The antibody Fv in this post covers a mostly helical patch on a PTS EIIB type-3 domain-containing protein. Two helical stretches, both carrying acidic side chains, sit alongside a short loop and a cluster of hydrophobic residues.

The target: MKKFLVICKNTGQATAFKRVVLEHSEDNNLPIKWFFADDKNYLNTISEEGVDLVLISPEVILIEKQIKEALDKKGIEYFSMKPIDFGLRRMEKLMPMLEPYINKQD

The starting Fv: VH: QVQLVQSGAEVKKPGASVKVSCKASGYSFIFYNLHWVRQAPGQRPEWMGWISPLNGKTKYSQKFQDRVNLTRDTSASTVFMELINLRFEDTAIYYCIRLDPIDPWGQGTLVTVSS VL: EIVLTQSPLSLPVTLGQPASISCRSSQDFDDISDLRRINWFQQRPGQSPRRLIYKGSRRSSGVPDRFSGSGSGTDFTLRISRVEAEDIGVYYCMQTLKTPSTFGQGTRLEIK

The two are predicted to dock like this:
Amino acid sequence: MKKFLVICKNTGQATAFKRVVLEHSEDNNLPIKWFFADDKNYLNTISEEGVDLVLISPEVILIEKQIKEALDKKGIEYFSMKPIDFGLRRMEKLMPMLEPYINKQD
Amino acid sequence: QVQLVQSGAEVKKPGASVKVSCKASGYSFIFYNLHWVRQAPGQRPEWMGWISPLNGKTKYSQKFQDRVNLTRDTSASTVFMELINLRFEDTAIYYCIRLDPIDPWGQGTLVTVSS
Amino acid sequence: EIVLTQSPLSLPVTLGQPASISCRSSQDFDDISDLRRINWFQQRPGQSPRRLIYKGSRRSSGVPDRFSGSGSGTDFTLRISRVEAEDIGVYYCMQTLKTPSTFGQGTRLEIK
């Protein structure tokens, strides 16, 4: 069971993205536990849950460098989502980005 | 361009078995369950089950659970549907489908059961 | 098992006129996430089914905007605003809310 964290805000786009990714994960029985936190709480979520991968949404672009620096210090893998993939909830584009992190034995 | 390409038509006798393949391309194979649906002549489509390519887990319709077996070969991006103890009423076109999103159905495989 | 009941089963229409196909579920689709579990397919003679509408109301790529889907609760509708000759075929509703996924009986659309 992998633990993936999406850093996003409490917007309509983020709510829609959360719904779509959780539906896809459930419908396809993916061994992923999803977490969602904003730019003020993501470190607490990492501390409490221990995550394997962070997906950085375009909603936090203004502090993305700061987020990356914090994740680098913790040794946590991450990637930034393309605005079109997040905004249009393009699972067929997101899933290839996740593949390296799901096939590994932990 | 998501594609699901199925093996060719089969003619079988009652009591035999059939194994239909479905090769997937154009998407991340392991992240989408593949479903099997059949359609007998003049009938509505009928869902048979799904398989997870990631771990091989399956779910079967209760009607078919004693006779259907779904497997996959991840290295070939292929799933297989085996139906055993064939009956005349199993004559149908069998489709593999990605169901969320519902994208192209496979082209279908006609299985004819006749004596 | 969720039963989907379509009406009418046969729908003769005049070219250029609207058409509506009803699909009634034996179980409630109670919230917005449930409503996205209704899909509509077109099957032309001798062809495999083609997805028209998914997630309740979204048109598939290449589907003309004269097709639309709507509904709530137990009642769902596929509407064709102006029927064209290429629209001849059988139309199915399908649900993915509960396993086993099920289809309606089909509605045969014919030109008068």

Every structure and change in binding here is computed, and none is measured. Numbering is sequential along each chain. Antibody residues carry VH or VL, and all others belong to the target. Each mutant is built on the baseline, the best design so far, and compared with it.

VH Tyr32 rests against His24 and Met95, while VH Asn33 hydrogen-bonds to Asp27, Asn28 and Asn29. Do VH tyrosine 32 to phenylalanine and VH asparagine 33 to serine make a better binder? No, a worse one is predicted. The phenylalanine keeps the packing and adds Glu92, but the serine bonds only to Asn28. Its shorter reach may be the cost.

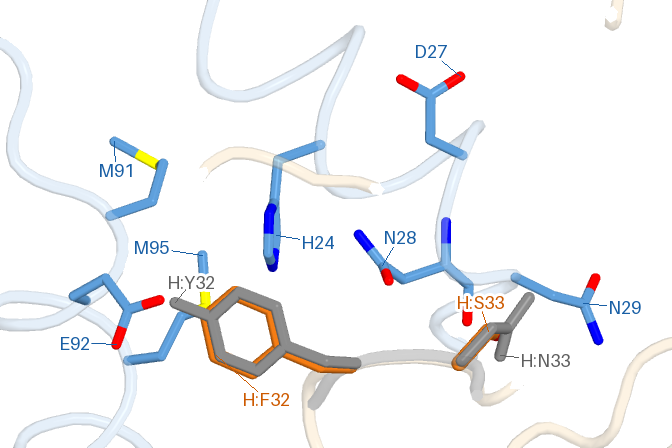
VH tyrosine 32 to phenylalanine and asparagine 33 to serine near His24, Asn28 and Met95, with old side chains gray, new ones orange and target residues blue. Throughout, dashed lines are the polar contacts of just the one model drawn; only those that persist from model to model count as bonds in the text.

VL Ile32 and VL Ser33 have no stable contact with the target. What happens to affinity with VL isoleucine 32 to glutamate, VL serine 33 to aspartate and, at that hydrogen-bonding position, VH asparagine 33 to alanine? Predicted affinity decreases. The alanine holds only Asn28. The new carboxylates find no partner, and an acidic surface may repel them.

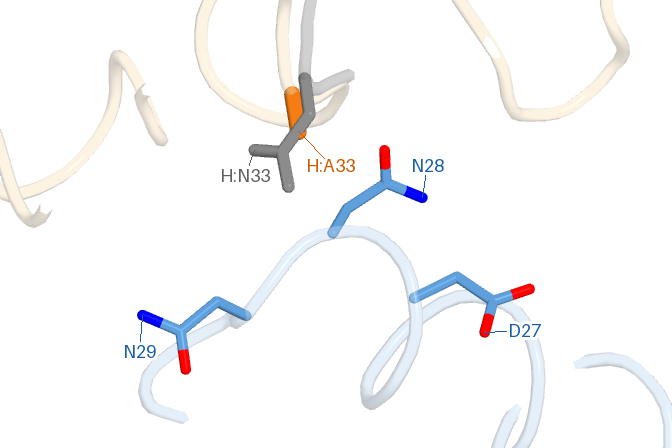
VH asparagine 33 to alanine, beside Asp27, Asn28 and Asn29.

VH Ser52 only grazes Asn28. Does VH serine 52 to valine, paired with VH asparagine 33 to alanine, gain binding? Yes, it gains in the prediction, and both mutations enter the baseline. The valine packs against Asn29, perhaps replacing the asparagine's lost hydrogen bond with close packing. Since the alanine appears in both a loss and a gain, its companions evidently matter.

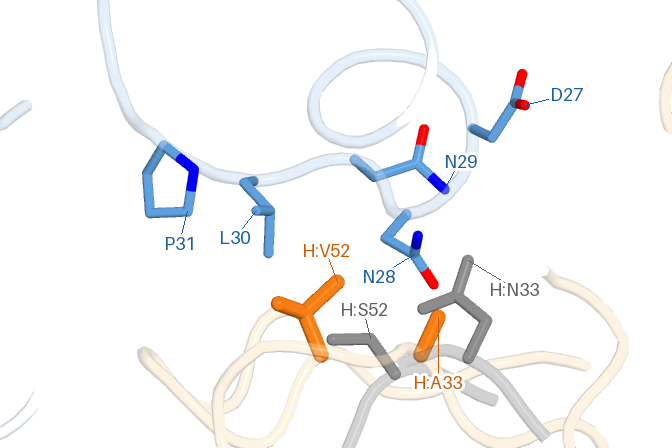
VH asparagine 33 to alanine and serine 52 to valine, beside Asn28 and Asn29.

VH Ser28 touches Met95 and Pro96 and bonds to Glu99. VH Phe31 nestles among Leu30, Ile32, Met95, Leu98, Glu99 and Ile102. On a budget that covers only improvements, do VH serine 28 to arginine and VH phenylalanine 31 to tyrosine qualify? They don't; predicted binding drops sharply. No reliable bound arrangement emerges, so contacts cannot explain it, though a hydroxyl plausibly sits badly in that greasy pocket.

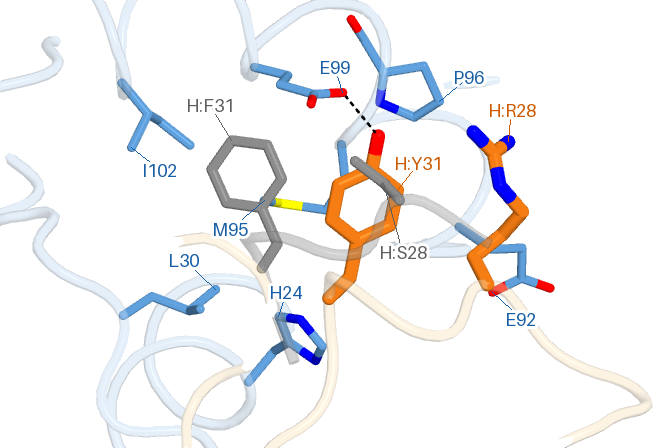
VH serine 28 to arginine and phenylalanine 31 to tyrosine, near Leu30, Met95 and Glu99.

VH Asp100 bonds to Asn28 but lies near the like-charged Asp27, and VL Lys98 makes no lasting contact. With VH aspartate 100 to serine and VL lysine 98 to glutamate, is binding tighter, looser or the same? Tighter, as modelled, and both carry forward. The serine hydrogen-bonds to Asp27, while the glutamate stays clear of the target. Relief of charge repulsion is the likely reason.

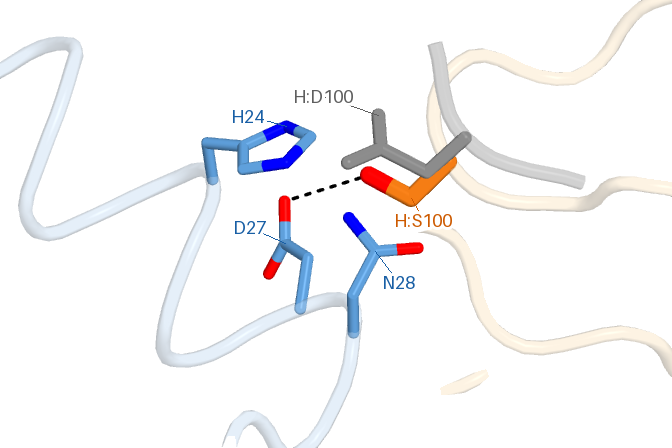
VH aspartate 100 to serine, near His24, Asp27 and Asn28.

VH Tyr32 still leans on His24 and Met95, and VL Lys55 forms a salt bridge with Glu23. Do VH tyrosine 32 to serine and VL lysine 55 to methionine improve the binder? No, it is predicted to be much worse. The serine merely brushes His24 and Asn28, and the methionine loses Glu23. Either the missing ring or the missing charge could be responsible.

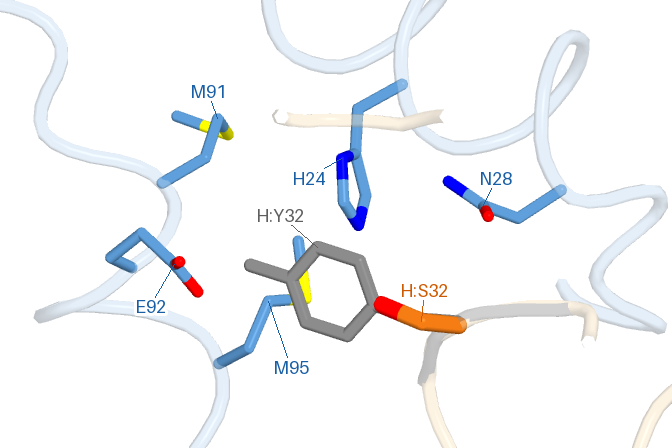
VH tyrosine 32 to serine, near His24, Asn28 and Met95.

VH Ser28 holds Glu99, VH Phe29 just reaches it, and VH Ala33 sits against Asn28. How does affinity respond to VH serine 28 to glycine, phenylalanine 29 to histidine and alanine 33 to serine? Computed affinity falls steeply. The new serine adds bonds to Asn28 and Asn29, but the glycine loses the Glu99 bond and the histidine makes no contact. VH Tyr32 also leaves Met95, suggesting an unsettled CDR-H1 loop.

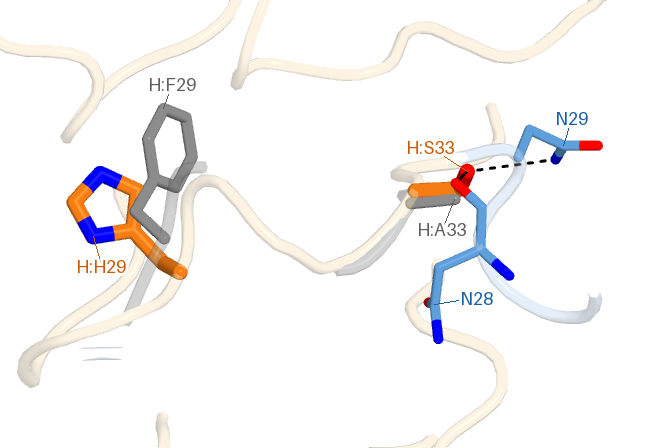
VH phenylalanine 29 to histidine and alanine 33 to serine, with Asn28 and Asn29.

VH Ser28 and VH Tyr32 both touch Met95, while VL Arg36 forms salt bridges with Glu23, Glu26 and Asp27. Is there a gain from VH serine 28 to glycine, VH tyrosine 32 to serine and VL arginine 36 to asparagine? No, the prediction is a heavy loss. The smaller VH residues hardly reach the target, and the asparagine loses it altogether. Packing and charge pairing disappear together, and both probably count.

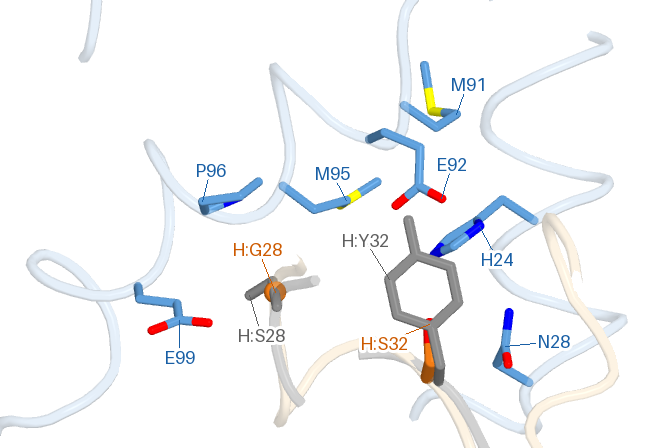
VH serine 28 to glycine and tyrosine 32 to serine, near His24, Met95 and Glu99.

VH Leu34, VH Asp103 and VL Gly56 all lack steady contact with the target. Do VH leucine 34 to isoleucine, VH aspartate 103 to serine and VL glycine 56 to alanine earn a place in the budget? They do; predicted binding goes up, and all three join the baseline. None touches the target, so the effect is presumably indirect. VH Tyr32 gains a hydrogen bond to Glu92 and VH Arg98 a salt bridge, possibly helped by losing the aspartate's charge, although VH Ser100 releases Asp27 and VL Arg36 releases Glu23.

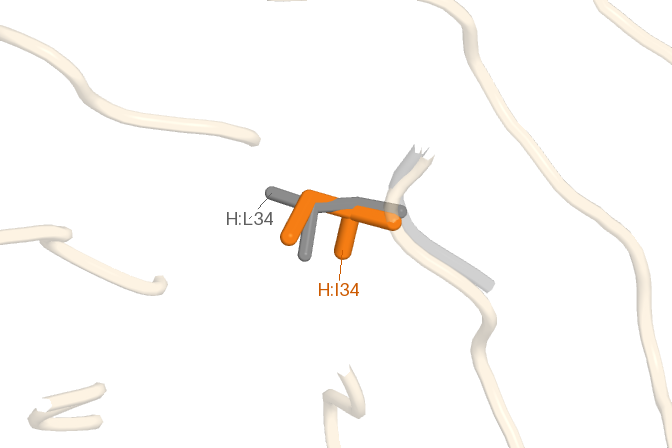
VH leucine 34 to isoleucine, with no target residue close enough to draw.

VH Val52 lies against Asn29, and VH Leu54 against Pro31 and Ile102. What is the verdict on VH valine 52 to phenylalanine with VH leucine 54 to isoleucine? Far looser, by prediction. The new residues add contacts with Asn28 and Leu30, respectively, but VH Ala33 and VH Trp50 lose their packing on the target's loop. The large ring may be crowding out its neighbors.

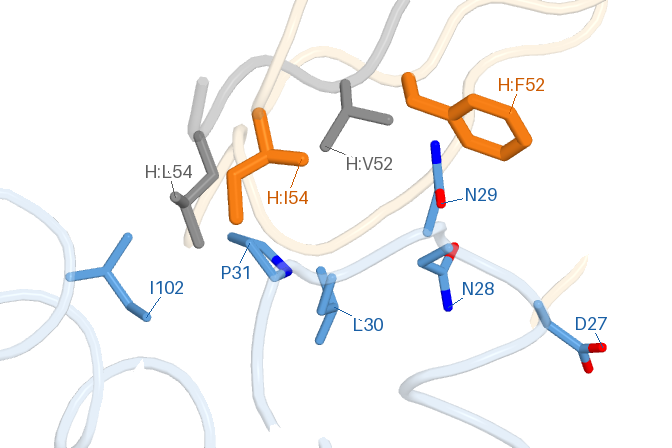
VH valine 52 to phenylalanine and leucine 54 to isoleucine, near Asn28, Asn29 and Pro31.

With VH Ser28 on Glu99 and VH Phe31 in its pocket, do VH serine 28 to threonine and VH phenylalanine 31 to tyrosine make a better binder? No, a far worse one is expected. The Fv shifts, and the threonine bonds to Glu92 instead. The tyrosine abandons Leu30, Ile32, Leu98 and Ile102 and hydrogen-bonds to Glu99, consistent with a pocket that disfavors a polar tip.

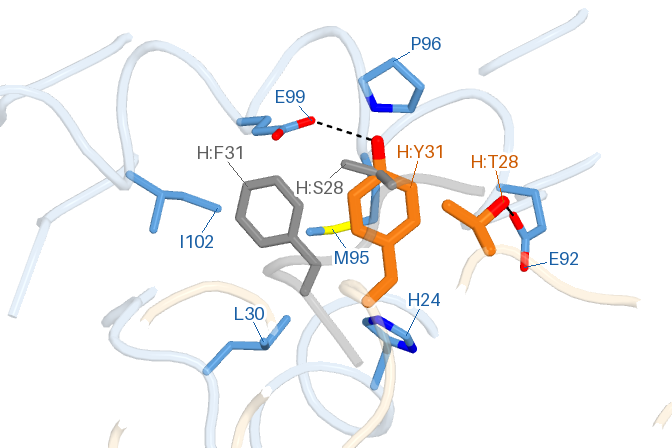
VH serine 28 to threonine and phenylalanine 31 to tyrosine, near Leu30, Glu92 and Glu99.

VH Tyr32 now spans His24, Glu92 and Met95, and VL Lys55 pairs with Glu23 and Asp27. How do VH tyrosine 32 to threonine and VL lysine 55 to histidine affect affinity? Modelled affinity decreases greatly. The threonine touches only Asn28, and the shorter, mostly neutral histidine reaches neither acid. Again, both aromatic packing and a positive charge are gone, and either may explain it.

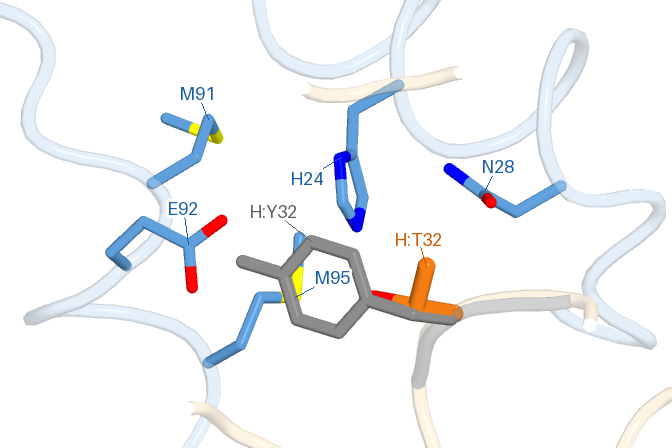
VH tyrosine 32 to threonine, near His24, Asn28, Glu92 and Met95.

VH Leu54 covers Pro31 and Ile102, while VL Arg58 pairs with Glu23 near the like-charged Arg19. Do VH leucine 54 to alanine and VL arginine 58 to proline gain binding? No, they lose predicted binding. The alanine keeps only Pro31, and the proline contacts nothing on the target. Escaping Arg19 apparently fails to repay the lost packing and salt bridge.

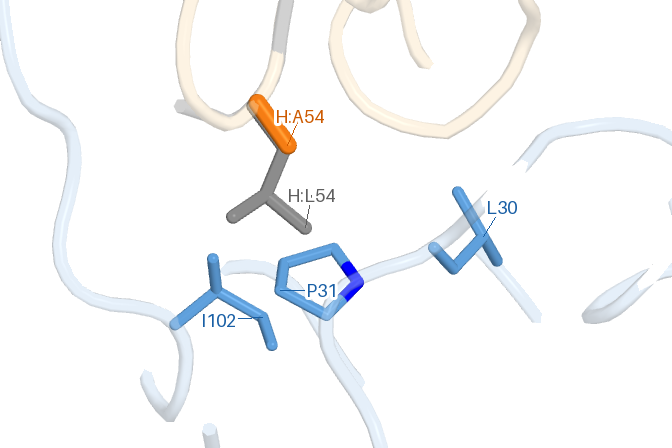
VH leucine 54 to alanine, near Leu30, Pro31 and Ile102.

VH Phe31 fills the pocket and bonds to His24 through its backbone, VH Ala33 meets Asn28, and VH Arg98 pairs with Glu92. Are VH phenylalanine 31 to proline, alanine 33 to glycine and arginine 98 to lysine worth paying for? They aren't; computed binding goes far down, with no trustworthy complex to inspect. Proline, lacking both an aromatic ring and a backbone NH, is a natural suspect, but the mutations cannot be separated.

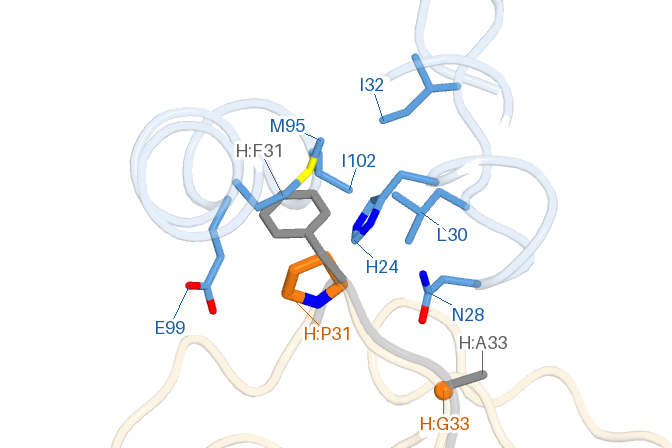
VH phenylalanine 31 to proline and alanine 33 to glycine, near His24, Asn28 and Met95.

VH Ser28 and VH Tyr32 share Met95, and VH Asn55 touches Pro31. Do VH serine 28 to glycine, tyrosine 32 to arginine and asparagine 55 to aspartate tighten binding, loosen it or leave it alone? It is much looser in the model. The arginine forms a salt bridge with Glu92 but misses Met95, and the aspartate only skims Pro31. The Fv moves and VH Phe31 loses Leu30, so the new charge pair seems a poor trade for the original fit.

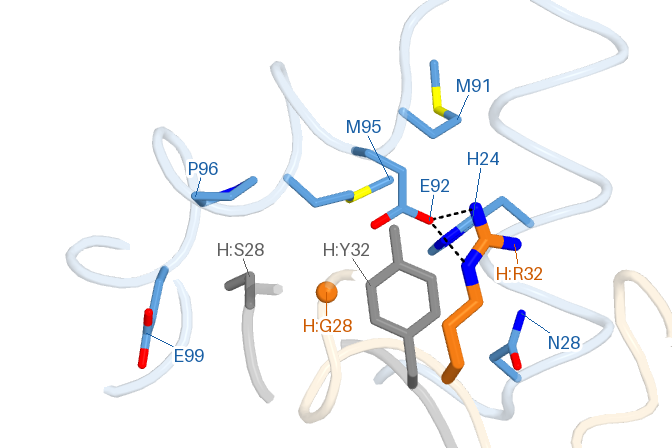
VH serine 28 to glycine and tyrosine 32 to arginine, near His24, Glu92 and Met95.

The best design is therefore the baseline carrying VH Ala33, Ile34, Val52, Ser100 and Ser103 with VL Ala56 and Glu98. Its interface is confidently modelled, and its predicted binding is far better than at the start.

Its sequence: VH: QVQLVQSGAEVKKPGASVKVSCKASGYSFIFYAIHWVRQAPGQRPEWMGWIVPLNGKTKYSQKFQDRVNLTRDTSASTVFMELINLRFEDTAIYYCIRLSPISPWGQGTLVTVSS VL: EIVLTQSPLSLPVTLGQPASISCRSSQDFDDISDLRRINWFQQRPGQSPRRLIYKASRRSSGVPDRFSGSGSGTDFTLRISRVEAEDIGVYYCMQTLETPSTFGQGTRLEIK

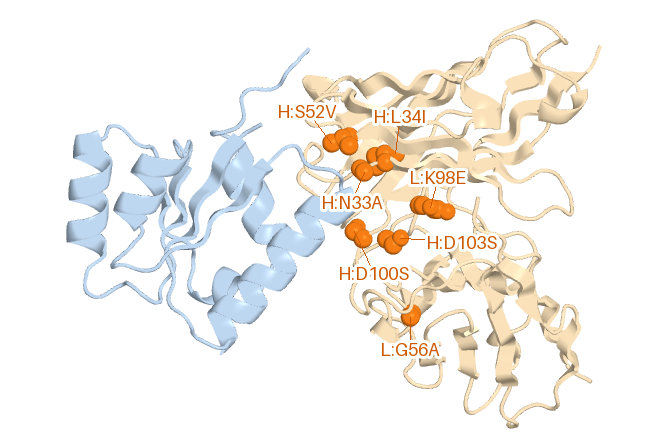
The final complex, with the target pale blue, the Fv pale orange and side chains that differ from the start as orange spheres.

What does this target want? Mutations always came in groups, so the case for any single position is an inference. The predictions favor a CDR-H1 anchor: phenylalanine at VH 31 in the hydrophobic pocket, tyrosine at VH 32 across His24, Glu92 and Met95, and serine at VH 28 bonding to Glu99. Along the Asn28 to Pro31 loop, they favor modest nonpolar side chains, with alanine at VH 33, valine at VH 52 and leucine at VH 54.

For the acidic helices, they favor long positive side chains at VL 37, 55 and 58 and VH 98, and neutral serines at VH 100 and 103. They argue against a carboxylate beside Asp27, a hydroxyl in the pocket, a bulky ring at VH 52, and trimming the side chains that anchor CDR-H1.